# Fitting antibody loops to the surface of PerR

How does an antibody grip a surface made largely of loops? The site considered here, on the transcriptional regulator PerR from Clostridium acetobutylicum, mixes small and charged residues with a few hydrophobic side chains. Water already satisfies exposed polar groups, so a binder has to compensate for the water it displaces.

The target sequence: MNDISTIFKEKKLKLTPQRIAVYKYLKSTHEHPSAETIYKAIQSDYPTMSLATVYKALKTLAEVHLIQELNVGEGNFRYDANSSSHPHIQCLSCGKVDDIMGITFDNLNKDVSSHTDYDVISNKLYFYGICKDCKDKA

The starting antibody Fv: VH: EVQLVQSGAEVKKPGSSVKVSCKASGGTSGLSSISWVRQAPGQGLEWMGVIIPIVQLANYAQKFQGRVTITADESTSTAYMELSSLRSEDTAVYYCARKQGLRSPKEYWGQGTLVTVSS VL: NFMLTQPHSVSESPGKTVTISCTRSSGEIEKYYVQWYQQRPGSAPTTVIYEDDKRPSGVPDRFSGSIDSSSNSASLTISGLKTEDEADYYCQSGDVIKLIFVFGGGTKLTVL

Here is the predicted structure of the unmutated complex.
């Protein structure tokens, strides 16, 4: 496991207890927690940390691409420590957002680069569908 | 909080078309569904159709298929309902209603637009 | 391709309980969610029940919804009736996969 200190140093990010706490929690879960969920999960270890401080840490971590923000609509966000480009899918009925695992689009940026003048740096893939629960009770 | 403001009342002749607008205030990004519902004088609610702008899918009640077109302009947060080949029985109040998803607990309704079809 | 049938009118005294039925003509009602709407004269409808039995924020807990699979029907129950409950009530159901929805014919509630 890479030391968090090394990862932060590579991104030129100052080591603060708040950033470490938030990042460590996100690395420990496969869930896509909200800021409030993260806050509650780390509050026992950091009882003086405010929700506002959690938001600031999340924003900084997203700006340096250590985490990903997922817009679930109406200004709501979820957070994912897997910052690699991977697809997400949202249910058109209930609005939940899931990861699509077991499929890769590793060549997508390269393929697009051969059809444009741009140096393609990144992509975001979002799919839409109807989840199992919403199919079972429409 | 979202508010839906519809275009004003219209008087139309039989055989013409009407296009009613429905503008959402307060910003509307991400998943949404916009339904159109009408109510003739003294009558019940009648579902006409729905659009999901982010995926550009629309569907209509069979009764209106071929006469109704529902569209949305995401850049202006505005949905439209166009009804063609108007008849006197199309006289009604036309409502738009907006949800985040098809099943969202929060549903916002416009104020209604009276369309009168008379010769 | 289905209809939702409601009684045309119901009436009851203040403080009492009323139940408004909504019967689905084809398909199993339990496989689709039911919403209930209240409409007062001159106003747009408002949701009083969603997802069969859930209340939106601000709706009093004397409003409740239920499903009866044996009669293929949904019900809206209003307890402790108040004069301000006098309105038209509509059920709605549909199919999110086919993107079709249907309203019931509506029920006029009179509070005597």
């Amino acid at each position: 496991m890479n030391d968090i200190s090394t990862i932060f140093k590579e991104k030129k990010l100052k080591l603060t207890p708040q950033r470490i706490a938030v990042y460590k929690y996100l690395k420990s879960t496969h869930e896509h927690p909200s800021a409030e969920t993260i806050y509650k999960a780390i509050q026992s270890d950091y009882p003086t940390m405010s929700l506002a401080t959690v938001y600031k840490a999340l924003k900084t971590l997203a700006e340096v691409h250590l985490i990903q923000e997922l817009n679930v609509g109406e200004g709501n966000f979820r957070y994912d420590a897997n910052s690699s480009s991977h697809p997400h899918i949202q249910c058109l009925s209930c609005g939940k957002v899931d990861d699509i695992m077991g499929i890769t689009f590793d060549n997508l940026n390269k393929d697009v680069s051969s059809h444009t003048d741009y140096d393609v740096i990144s992509n975001k893939l979002y799919f839409y569908g109807i989840c199992k629960d919403c199919k079972d009770k429409a | 909080e979202v508010q839906l403001v519809q275009s004003g009342a219209e008087v139309k002749k039989p055989g013409s078309s009407v296009k009613v607008s429905c503008k959402a205030s307060g910003g509307t990004s991400g998943l949404s569904s916009i339904s159109w519902v009408r109510q003739a004088p003294g009558q019940g609610l009648e579902w006409m159709g729905v659009i999901i702008p982010i995926v550009q899918l629309a569907n209509y009640a069979q009764k209106f298929q071929g006469r109704v077109t529902i569209t949305a302009d995401e850049s202006t947060s505005t949905a439209y309902m166009e009804l063609s080949s108007l008849r006197s029985e199309d006289t009604a109040v036309y409502y738009c209603a907006r949800k985040q998803g098809l099943r969202s607990p929060k549903e916002y309704w416009g104020q209604g637009t009276l369309v009168t079809v008379s010769s | 391709n289905f209809m939702l049938t409601q009684p045309h009118s119901v009436s009851e005294s203040p403080g009492k309980t009323v139940t408004i039925s909504c019967t689905r003509s084809s398909g199993e009602i339990e496989k689709y969610y039911v919403q209930w709407y209240q409409q007062r004269p001159g106003s747009a409808p408002t949701t009083v029940i969603y997802e069969d039995d859930k209340r939106p924020s601000g709706v009093p807990d004397r409003f409740s919804g239920s499903i009866d699979s044996s009669s293929n029907s949904a019900s809206l129950t209003i307890s402790g009736l108040k004069t301000e409950d006098e309105a038209d009530y509509y059920c709605q159901s549909g199919d999110v996969i086919k993107l079709i929805f249907v309203f019931g014919g509506g029920t006029k509630l009179t509070v005597l």

Each effect was inferred by comparing predicted interfaces, so structures and outcomes alike were computed, not measured. In every round, a script made replacements in the running best. Antibody residues are marked VH or VL, unmarked ones belong to PerR, and numbering is sequential along each chain rather than following an antibody scheme.

At the start, VH gathered around Leu92, Ser93 and Tyr128 and reached across to Glu74. VL met the end of the target chain at Lys135, Lys137 and Ala138.

## Round 1: VH Leu31→Ile / VL Tyr33→His

VH Leu31, in CDR-H1, rested against Gln90 and Leu92, while VL Tyr33, in CDR-L1, lay along Lys137. The modelled interaction was about as strong after the replacements, and the starting design stayed.

Both new residues kept the old contacts, and VH Ile31 also reached Tyr128. That gain may have been offset in CDR-H3, which lost backbone hydrogen bonds and the salt bridge from VH Arg98 to Glu74.

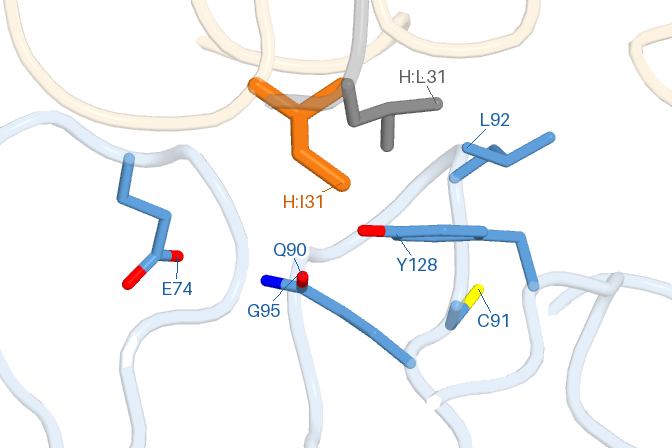
VH Leu31→Ile near Gln90, Leu92 and Tyr128, with the old side chain gray, the new one orange and target residues blue. These views use one predicted model apiece and draw its polar contacts as dashes; the description keeps to bonds found in a majority of the models.

## Round 2: VH Leu31→Ile

This time the leucine beside Gln90 and Leu92 was replaced alone, moving the side chain's branch closer to the backbone. Predicted strength hardly changed, and the replacement was not kept.

Isoleucine again added Tyr128, and the VH Arg98 salt bridge again disappeared. In this setting the two isomers seemed interchangeable.

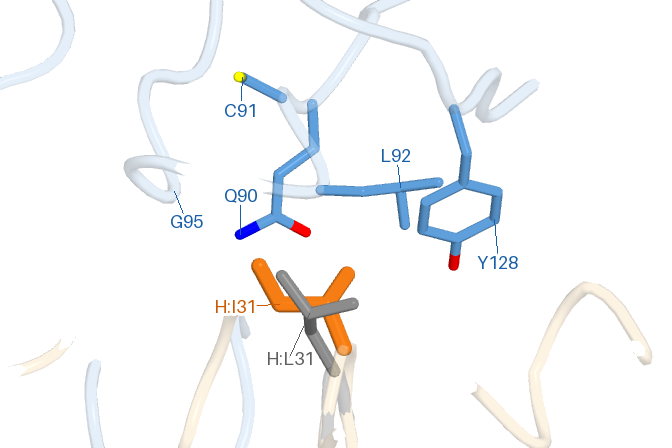
VH Leu31→Ile with Gln90, Leu92 and Tyr128.

## Round 3: VH Ile54→Trp / VL Tyr32→Arg

VH Ile54, in CDR-H2, touched Tyr128, and VL Tyr32, in CDR-L1, touched Ala138. The pair weakened the modelled interaction.

The antibody could not be placed with confidence, so its new contacts were unknown. Tryptophan may have been too bulky, or arginine a poor substitute for a ring against alanine.

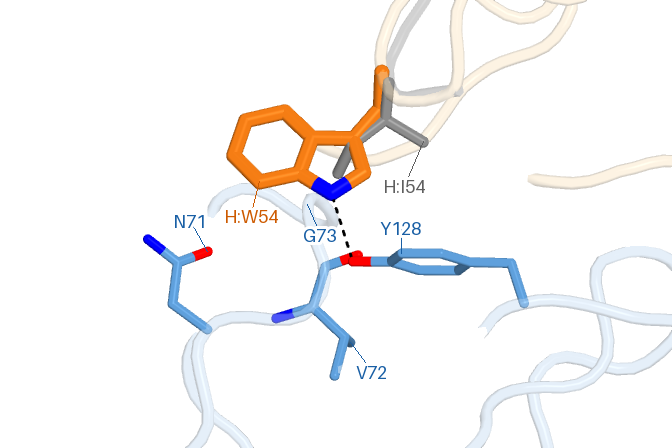
VH Ile54→Trp near Val72, Gly73 and Tyr128, with the old binder laid onto the new pose.

## Round 4: VH Gly101→Tyr / VH Arg103→Met / VL Val96→Trp

In CDR-H3, VH Gly101 only grazed Leu92 and Ser93, and VH Arg103 shared a backbone hydrogen bond with Ser93. VL Val96, in CDR-L3, sat against Ser93 and Ala138. The modelled interaction got weaker.

No reliable arrangement emerged. Considerable bulk had been added around Ser93, but no single replacement could be blamed.

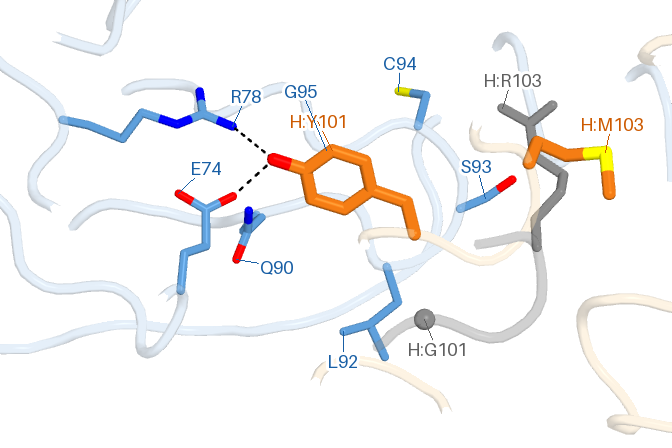
VH Gly101→Tyr / VH Arg103→Met with Glu74, Arg78 and the stretch from Leu92 to Gly95.

## Round 5: VL Val96→Arg

The compact valine touching Ser93 and Ala138 became a long, positively charged residue. This was enough to weaken the modelled interaction.

The antibody's position was again uncertain. Plausibly, a spot suited to a small hydrophobic group could not house arginine and satisfy its charge.

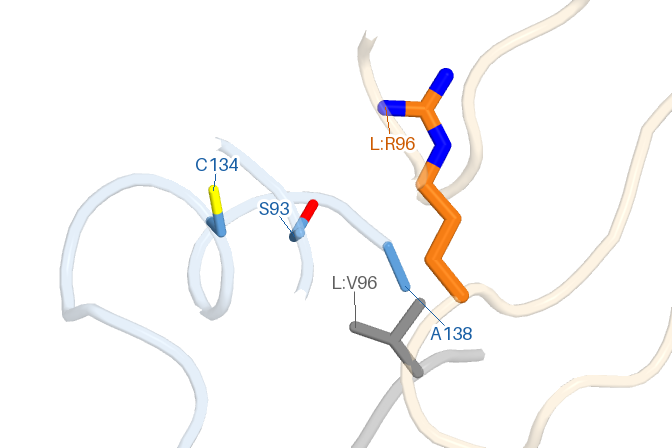
VL Val96→Arg beside Ser93, Cys134 and Ala138.

## Round 6: VH Leu31→Ile / VH Gly101→Tyr

VH Leu31 lay against Gln90 and Leu92, while VH Gly101, having no side chain, scarcely reached Leu92 and Ser93. The modelled interaction got stronger, and this design became the running best.

VH Tyr101 spread across Ser93, Cys94 and Gly95, VH Ile31 added Tyr128, and VH Leu102 settled against Leu92. Since the isoleucine alone had made little difference, tyrosine was the likely source of the gain. A flat ring can cover a run of small residues that glycine leaves bare.

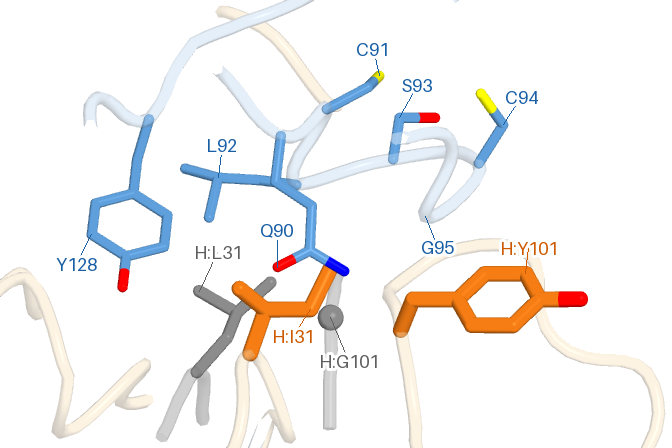
VH Leu31→Ile / VH Gly101→Tyr with Tyr128 and the stretch from Gln90 to Gly95.

## Round 7: VH Ile31→Val / VH Ser32→Arg / VL Tyr32→Gln

VH Ile31 contacted Gln90, Leu92 and Tyr128, its neighbor VH Ser32 hydrogen-bonded to Glu74, and VL Tyr32 leaned on Ala138. The result was a weaker modelled interaction.

Arginine formed hydrogen bonds to Gln90 and the backbone of Val72 and Gly73, and VH Tyr101 gained others to Glu74 and Arg78. Glutamine still touched Ala138, but VH Val31 made no steady contact and VH Leu102 lost its packing against Leu92. The polar gains apparently did not repay the hydrophobic losses.

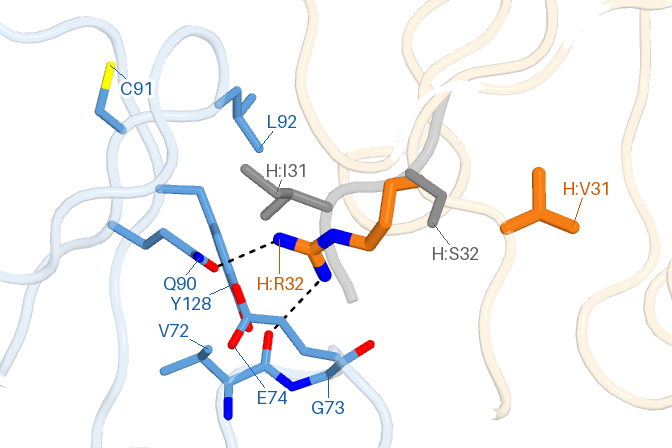
VH Ile31→Val / VH Ser32→Arg near Val72, Gly73, Glu74, Gln90 and Leu92.

## Round 8: VH Ser33→Ala / VH Lys106→Leu / VL Ile97→Val

Neither VH Ser33 in CDR-H1 nor VH Lys106 in CDR-H3 had a steady target contact, while VL Ile97 in CDR-L3 touched Lys135. Together the replacements strengthened the modelled interaction, and all were carried forward.

Contacts at those positions were unchanged. Elsewhere, VH Tyr101 gained hydrogen bonds to Glu74 and Arg78 and VH Ile54 reached Gly73, while VH Ile31 left Tyr128 and VH Val55 left Leu92. The benefit may have come indirectly from repositioned loops, and could not be assigned to one replacement.

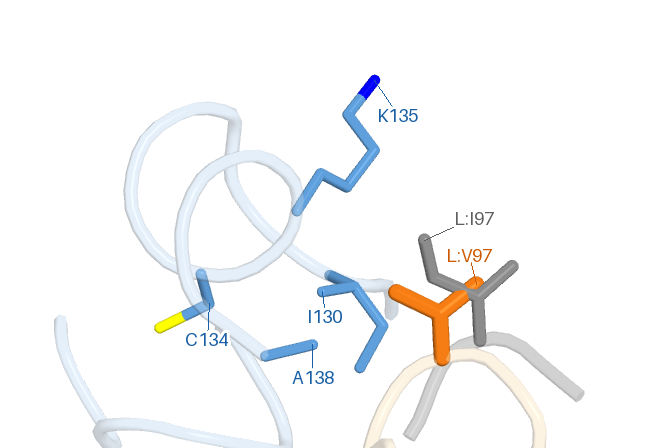
VL Ile97→Val with Ile130, Lys135 and Ala138.

## Round 9: VH Ser29→Lys

VH Ser29, in CDR-H1, brushed Glu74 and Asn76. Lysine left the modelled interaction essentially unchanged and was not adopted.

It lay against Asn76 without forming a salt bridge to Glu74, and other contacts came and went. An opposite charge nearby did not guarantee pairing, perhaps because both groups remained well solvated.

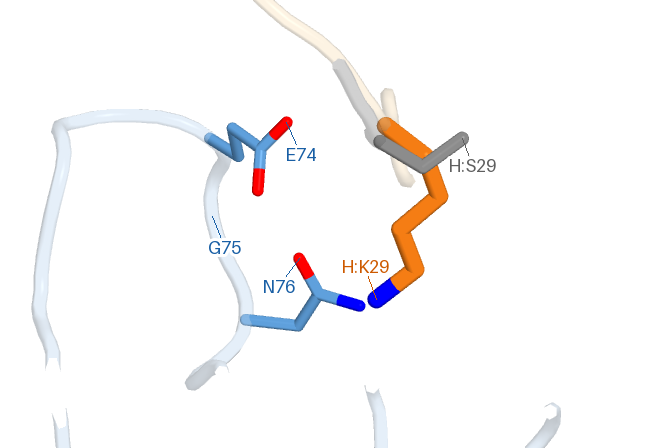
VH Ser29→Lys beside Glu74, Gly75 and Asn76.

## Round 10: VL Asp95→Leu

VL Asp95, in CDR-L3, made only glancing contact with Ala138. With leucine there, the modelled interaction weakened.

Leucine found no steady partner. Despite some new contacts nearby, VL Tyr32 lost Ala138 and VL Val96 lost Ser93, suggesting that aspartate had helped position the surrounding loops.

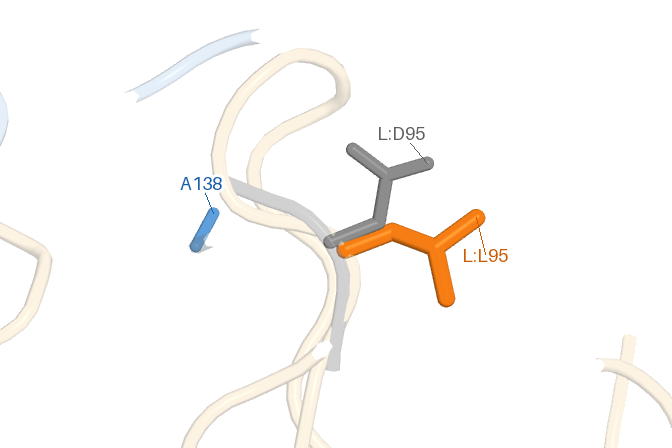
VL Asp95→Leu near Ala138.

## Round 11: VH Ile54→Val / VH Tyr101→Asn / VL Val97→Ile

VH Ile54 touched Gly73 and Tyr128, and VL Val97 touched Lys135. VH Tyr101 covered Ser93 through Gly95 while hydrogen-bonding to Glu74 and Arg78. The modelled interaction came out weaker.

VH Val54 kept its partners and VL Ile97 added Ala138. Asparagine bonded to the Cys94 backbone but no longer reached Gly95, Glu74 or Arg78, making its shorter side chain the likeliest cause.

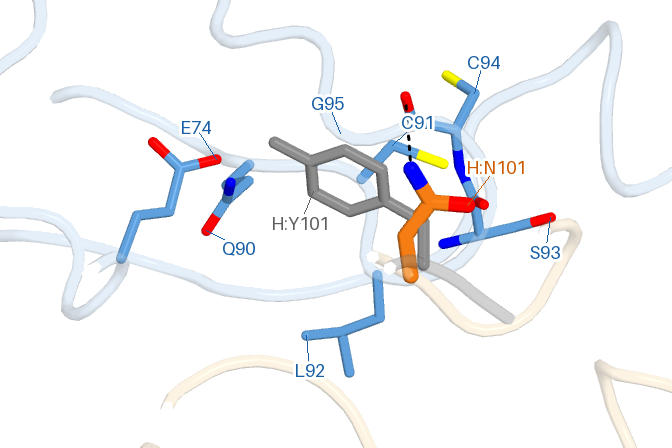
VH Tyr101→Asn with Glu74, Ser93, Cys94 and Gly95.

## Round 12: VH Arg103→Phe / VL Tyr32→Met / VL Asp95→Leu

Besides its backbone bond to Ser93, VH Arg103 lay against Ser93, Cys94 and Cys134. VL Tyr32 rested on Ala138, which VL Asp95 just skimmed. The modelled interaction became far weaker.

The predicted complex was too uncertain to interpret. VL Leu95 had already been unfavorable alone, and the other replacements may have compounded its effect.

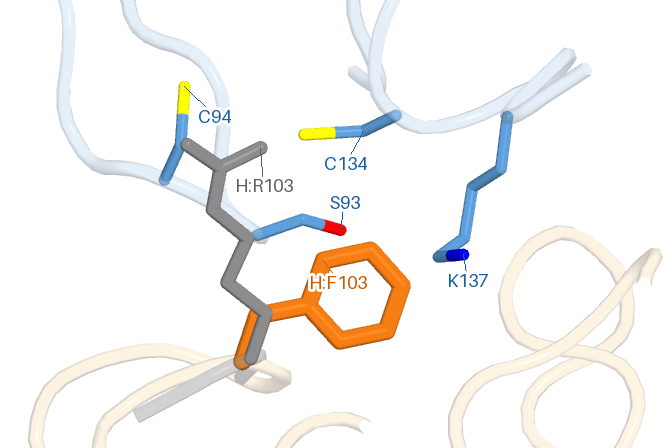
VH Arg103→Phe near Ser93, Cys94, Cys134 and Lys137.

## Round 13: VH Tyr101→Asn / VL Val97→Ile

These replacements returned with VH Ile54 left intact. Tyrosine had linked the Ser93 stretch to Glu74 and Arg78, and valine had touched Lys135. Once more, the modelled interaction was weaker than in the running best.

Asparagine made the same contacts as in round 11, and VH Leu102 again lost hold of Ser93. The loss therefore did not require VH Val54. The missing tyrosine remained the probable reason, though VL Ile97, which again added Ala138, could have contributed.

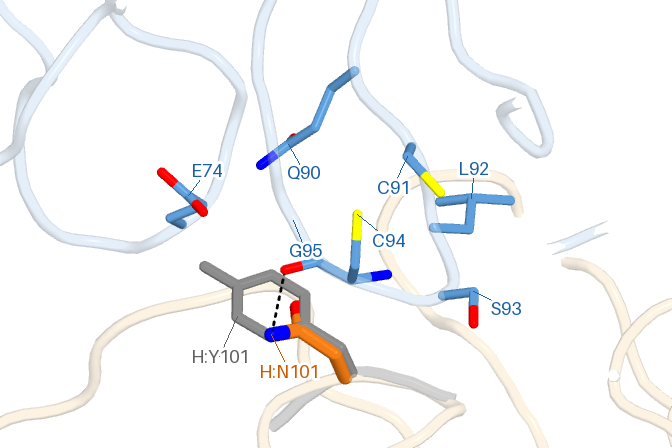
VH Tyr101→Asn beside Glu74 and the stretch from Gln90 to Gly95.

## Round 14: VL Asp52→Gln

VL Asp52, in CDR-L2, formed a salt bridge with Lys137. Neutral glutamine made the modelled interaction slightly stronger and joined the running best.

Glutamine hardly touched Lys137, and VL Glu30 also lost its backbone hydrogen bond to that lysine, but VL Val96 gained a backbone bond with Ala138. Exposed salt bridges often contribute little, so giving this one up may have allowed a marginally better fit.

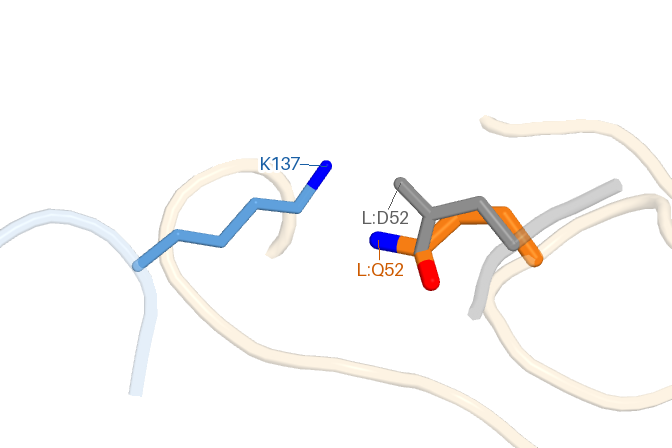
VL Asp52→Gln with Lys137.

## Round 15: VL Val96→Gly / VL Val97→Leu

VL Val96 nestled against Ser93 and Ala138 and bonded to the latter's backbone, while VL Val97 met Lys135. Replacing both gave a weaker modelled interaction.

Glycine retained only a trace of contact with Ala138, and leucine shifted to Ile130. Removing a side chain probably left a gap and loosened CDR-L3, although the two effects were not separated.

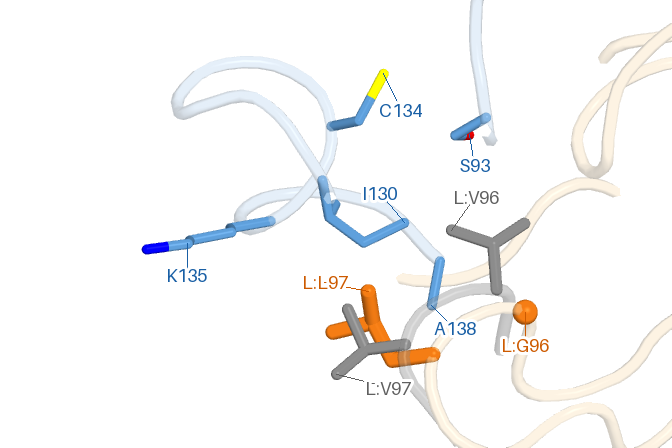
VL Val96→Gly / VL Val97→Leu near Ser93, Ile130, Lys135 and Ala138.

## Round 16: VH Gln56→Arg / VH Tyr101→Gly / VL Gln52→Asp

VH Gln56, in CDR-H2, had no steady contact, and VL Gln52 grazed Lys137. VH Tyr101 engaged Glu74, Arg78 and Ser93 through Gly95. The modelled interaction weakened sharply.

Arginine found no partner and aspartate restored its salt bridge. Glycine gave up nearly all that tyrosine had touched, while VH Ile31 and VH Leu102 lost their packing against Leu92. Because the difference at VL position 52 had been slight, removing the ring probably explained most of the drop.

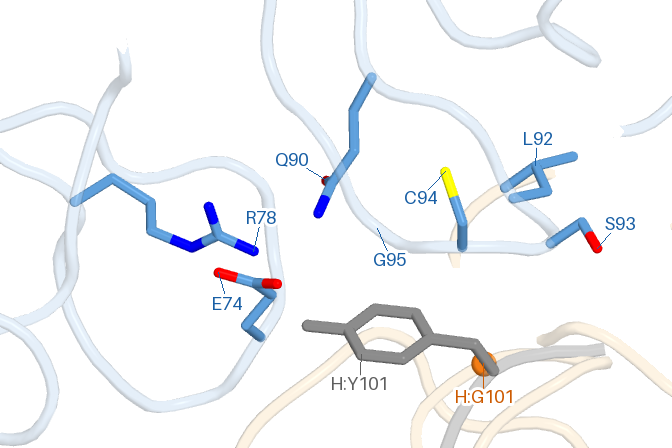
VH Tyr101→Gly with Glu74, Arg78, Ser93, Cys94 and Gly95.

## Round 17: VH Tyr101→Phe / VL Tyr33→His / VL Val97→Ile

Here VH Tyr101 kept its ring but lost the hydroxyl suited to bonding with Glu74 and Arg78. VL Tyr33 had touched Lys137, and VL Val97 had touched Lys135. The modelled interaction was only slightly weaker.

Phenylalanine still covered Ser93 through Gly95, without the hydrogen bonds. Histidine added a bond to the Lys137 backbone and isoleucine reached Ala138. The ring thus seemed to supply much of tyrosine's value, though the VL replacements may have masked part of the cost.

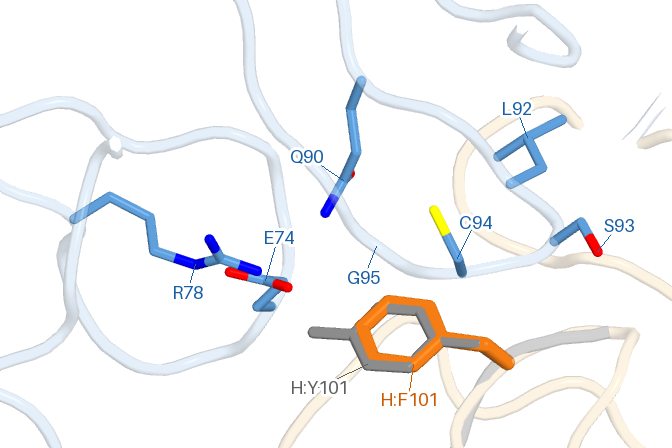
VH Tyr101→Phe near Glu74, Arg78, Ser93, Cys94 and Gly95.

## Round 18: VH Arg103→Tyr

VH Arg103 ran alongside Ser93 and Cys94 and shared a backbone hydrogen bond with Ser93. This single replacement made the modelled interaction much weaker.

Tyrosine kept that bond and added one to the Ala138 backbone, but lost arginine's packing. VH Tyr101 also let go of Arg78, and VH Leu102 no longer pressed against Leu92. A rigid ring probably could not follow the flexible arginine's path and disturbed the rest of CDR-H3.

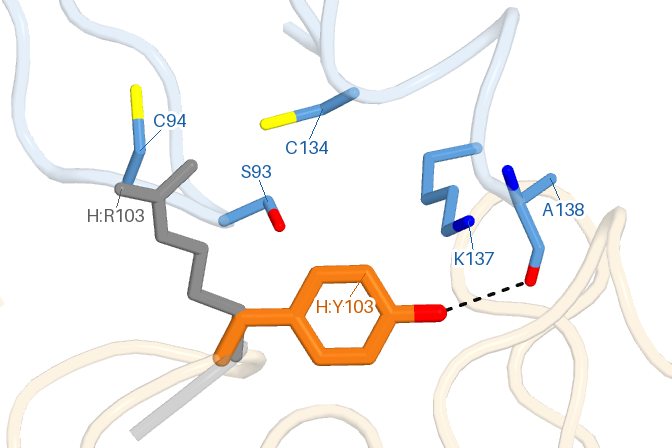
VH Arg103→Tyr with Ser93, Cys94 and Ala138.

## Round 19: VH Val55→Leu / VL Val96→Asn

VH Val55, in CDR-H2, touched Tyr128, while VL Val96 contacted Ser93 and Ala138. A far weaker modelled interaction followed, and the running best stood.

Leucine reached Leu92, but VH Ile31 and VH Ile52 lost it. Asparagine hydrogen-bonded to the Ala138 backbone without reproducing valine's packing. Crowding around Leu92, lost nonpolar contact in CDR-L3, or both could have been responsible.

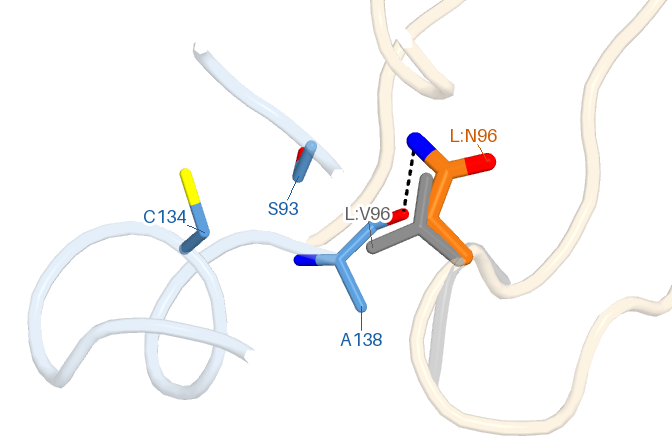
VL Val96→Asn beside Ser93, Cys134 and Ala138.

## What the predictions favored

The best design overall came from round 14: VH: EVQLVQSGAEVKKPGSSVKVSCKASGGTSGISAISWVRQAPGQGLEWMGVIIPIVQLANYAQKFQGRVTITADESTSTAYMELSSLRSEDTAVYYCARKQYLRSPLEYWGQGTLVTVSS VL: NFMLTQPHSVSESPGKTVTISCTRSSGEIEKYYVQWYQQRPGSAPTTVIYEQDKRPSGVPDRFSGSIDSSSNSASLTISGLKTEDEADYYCQSGDVVKLIFVFGGGTKLTVL

It carried VH Leu31→Ile / VH Ser33→Ala / VH Gly101→Tyr / VH Lys106→Leu / VL Asp52→Gln / VL Ile97→Val. Its modelled interaction was far stronger than that of the starting design, with moderate confidence in the predicted interface.

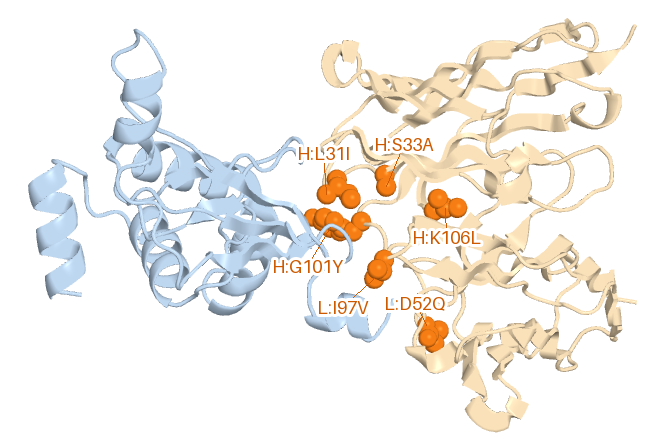
The final complex, with PerR pale blue, the antibody pale orange and side chains that differ from the start as orange spheres.

The predictions favored a binder that fitted CDR-H3 closely over Leu92 through Gly95. That meant an aromatic ring at VH position 101, preferably tyrosine to reach Glu74 and Arg78, supported by packing and backbone hydrogen bonds from VH Leu102 and the long, flexible VH Arg103. Aliphatic side chains at VH positions 31, 52, 54 and 55 covered Leu92 and Tyr128.

In VL, they favored compact valines at positions 96 and 97 against Ser93 and the target's tail, with tyrosines retained at 32 and 33. VL Asp95 was worth keeping despite its minimal contact, whereas the salt bridge to Lys137 was dispensable.

The changes to avoid, several seen only in combination, were a small residue at VH 101, a ring at VH 103, tryptophan at VH 54, and glycine or a bulky, charged or polar residue at VL 96. On this surface, new hydrogen bonds generally did not restore predicted strength once close packing had been lost.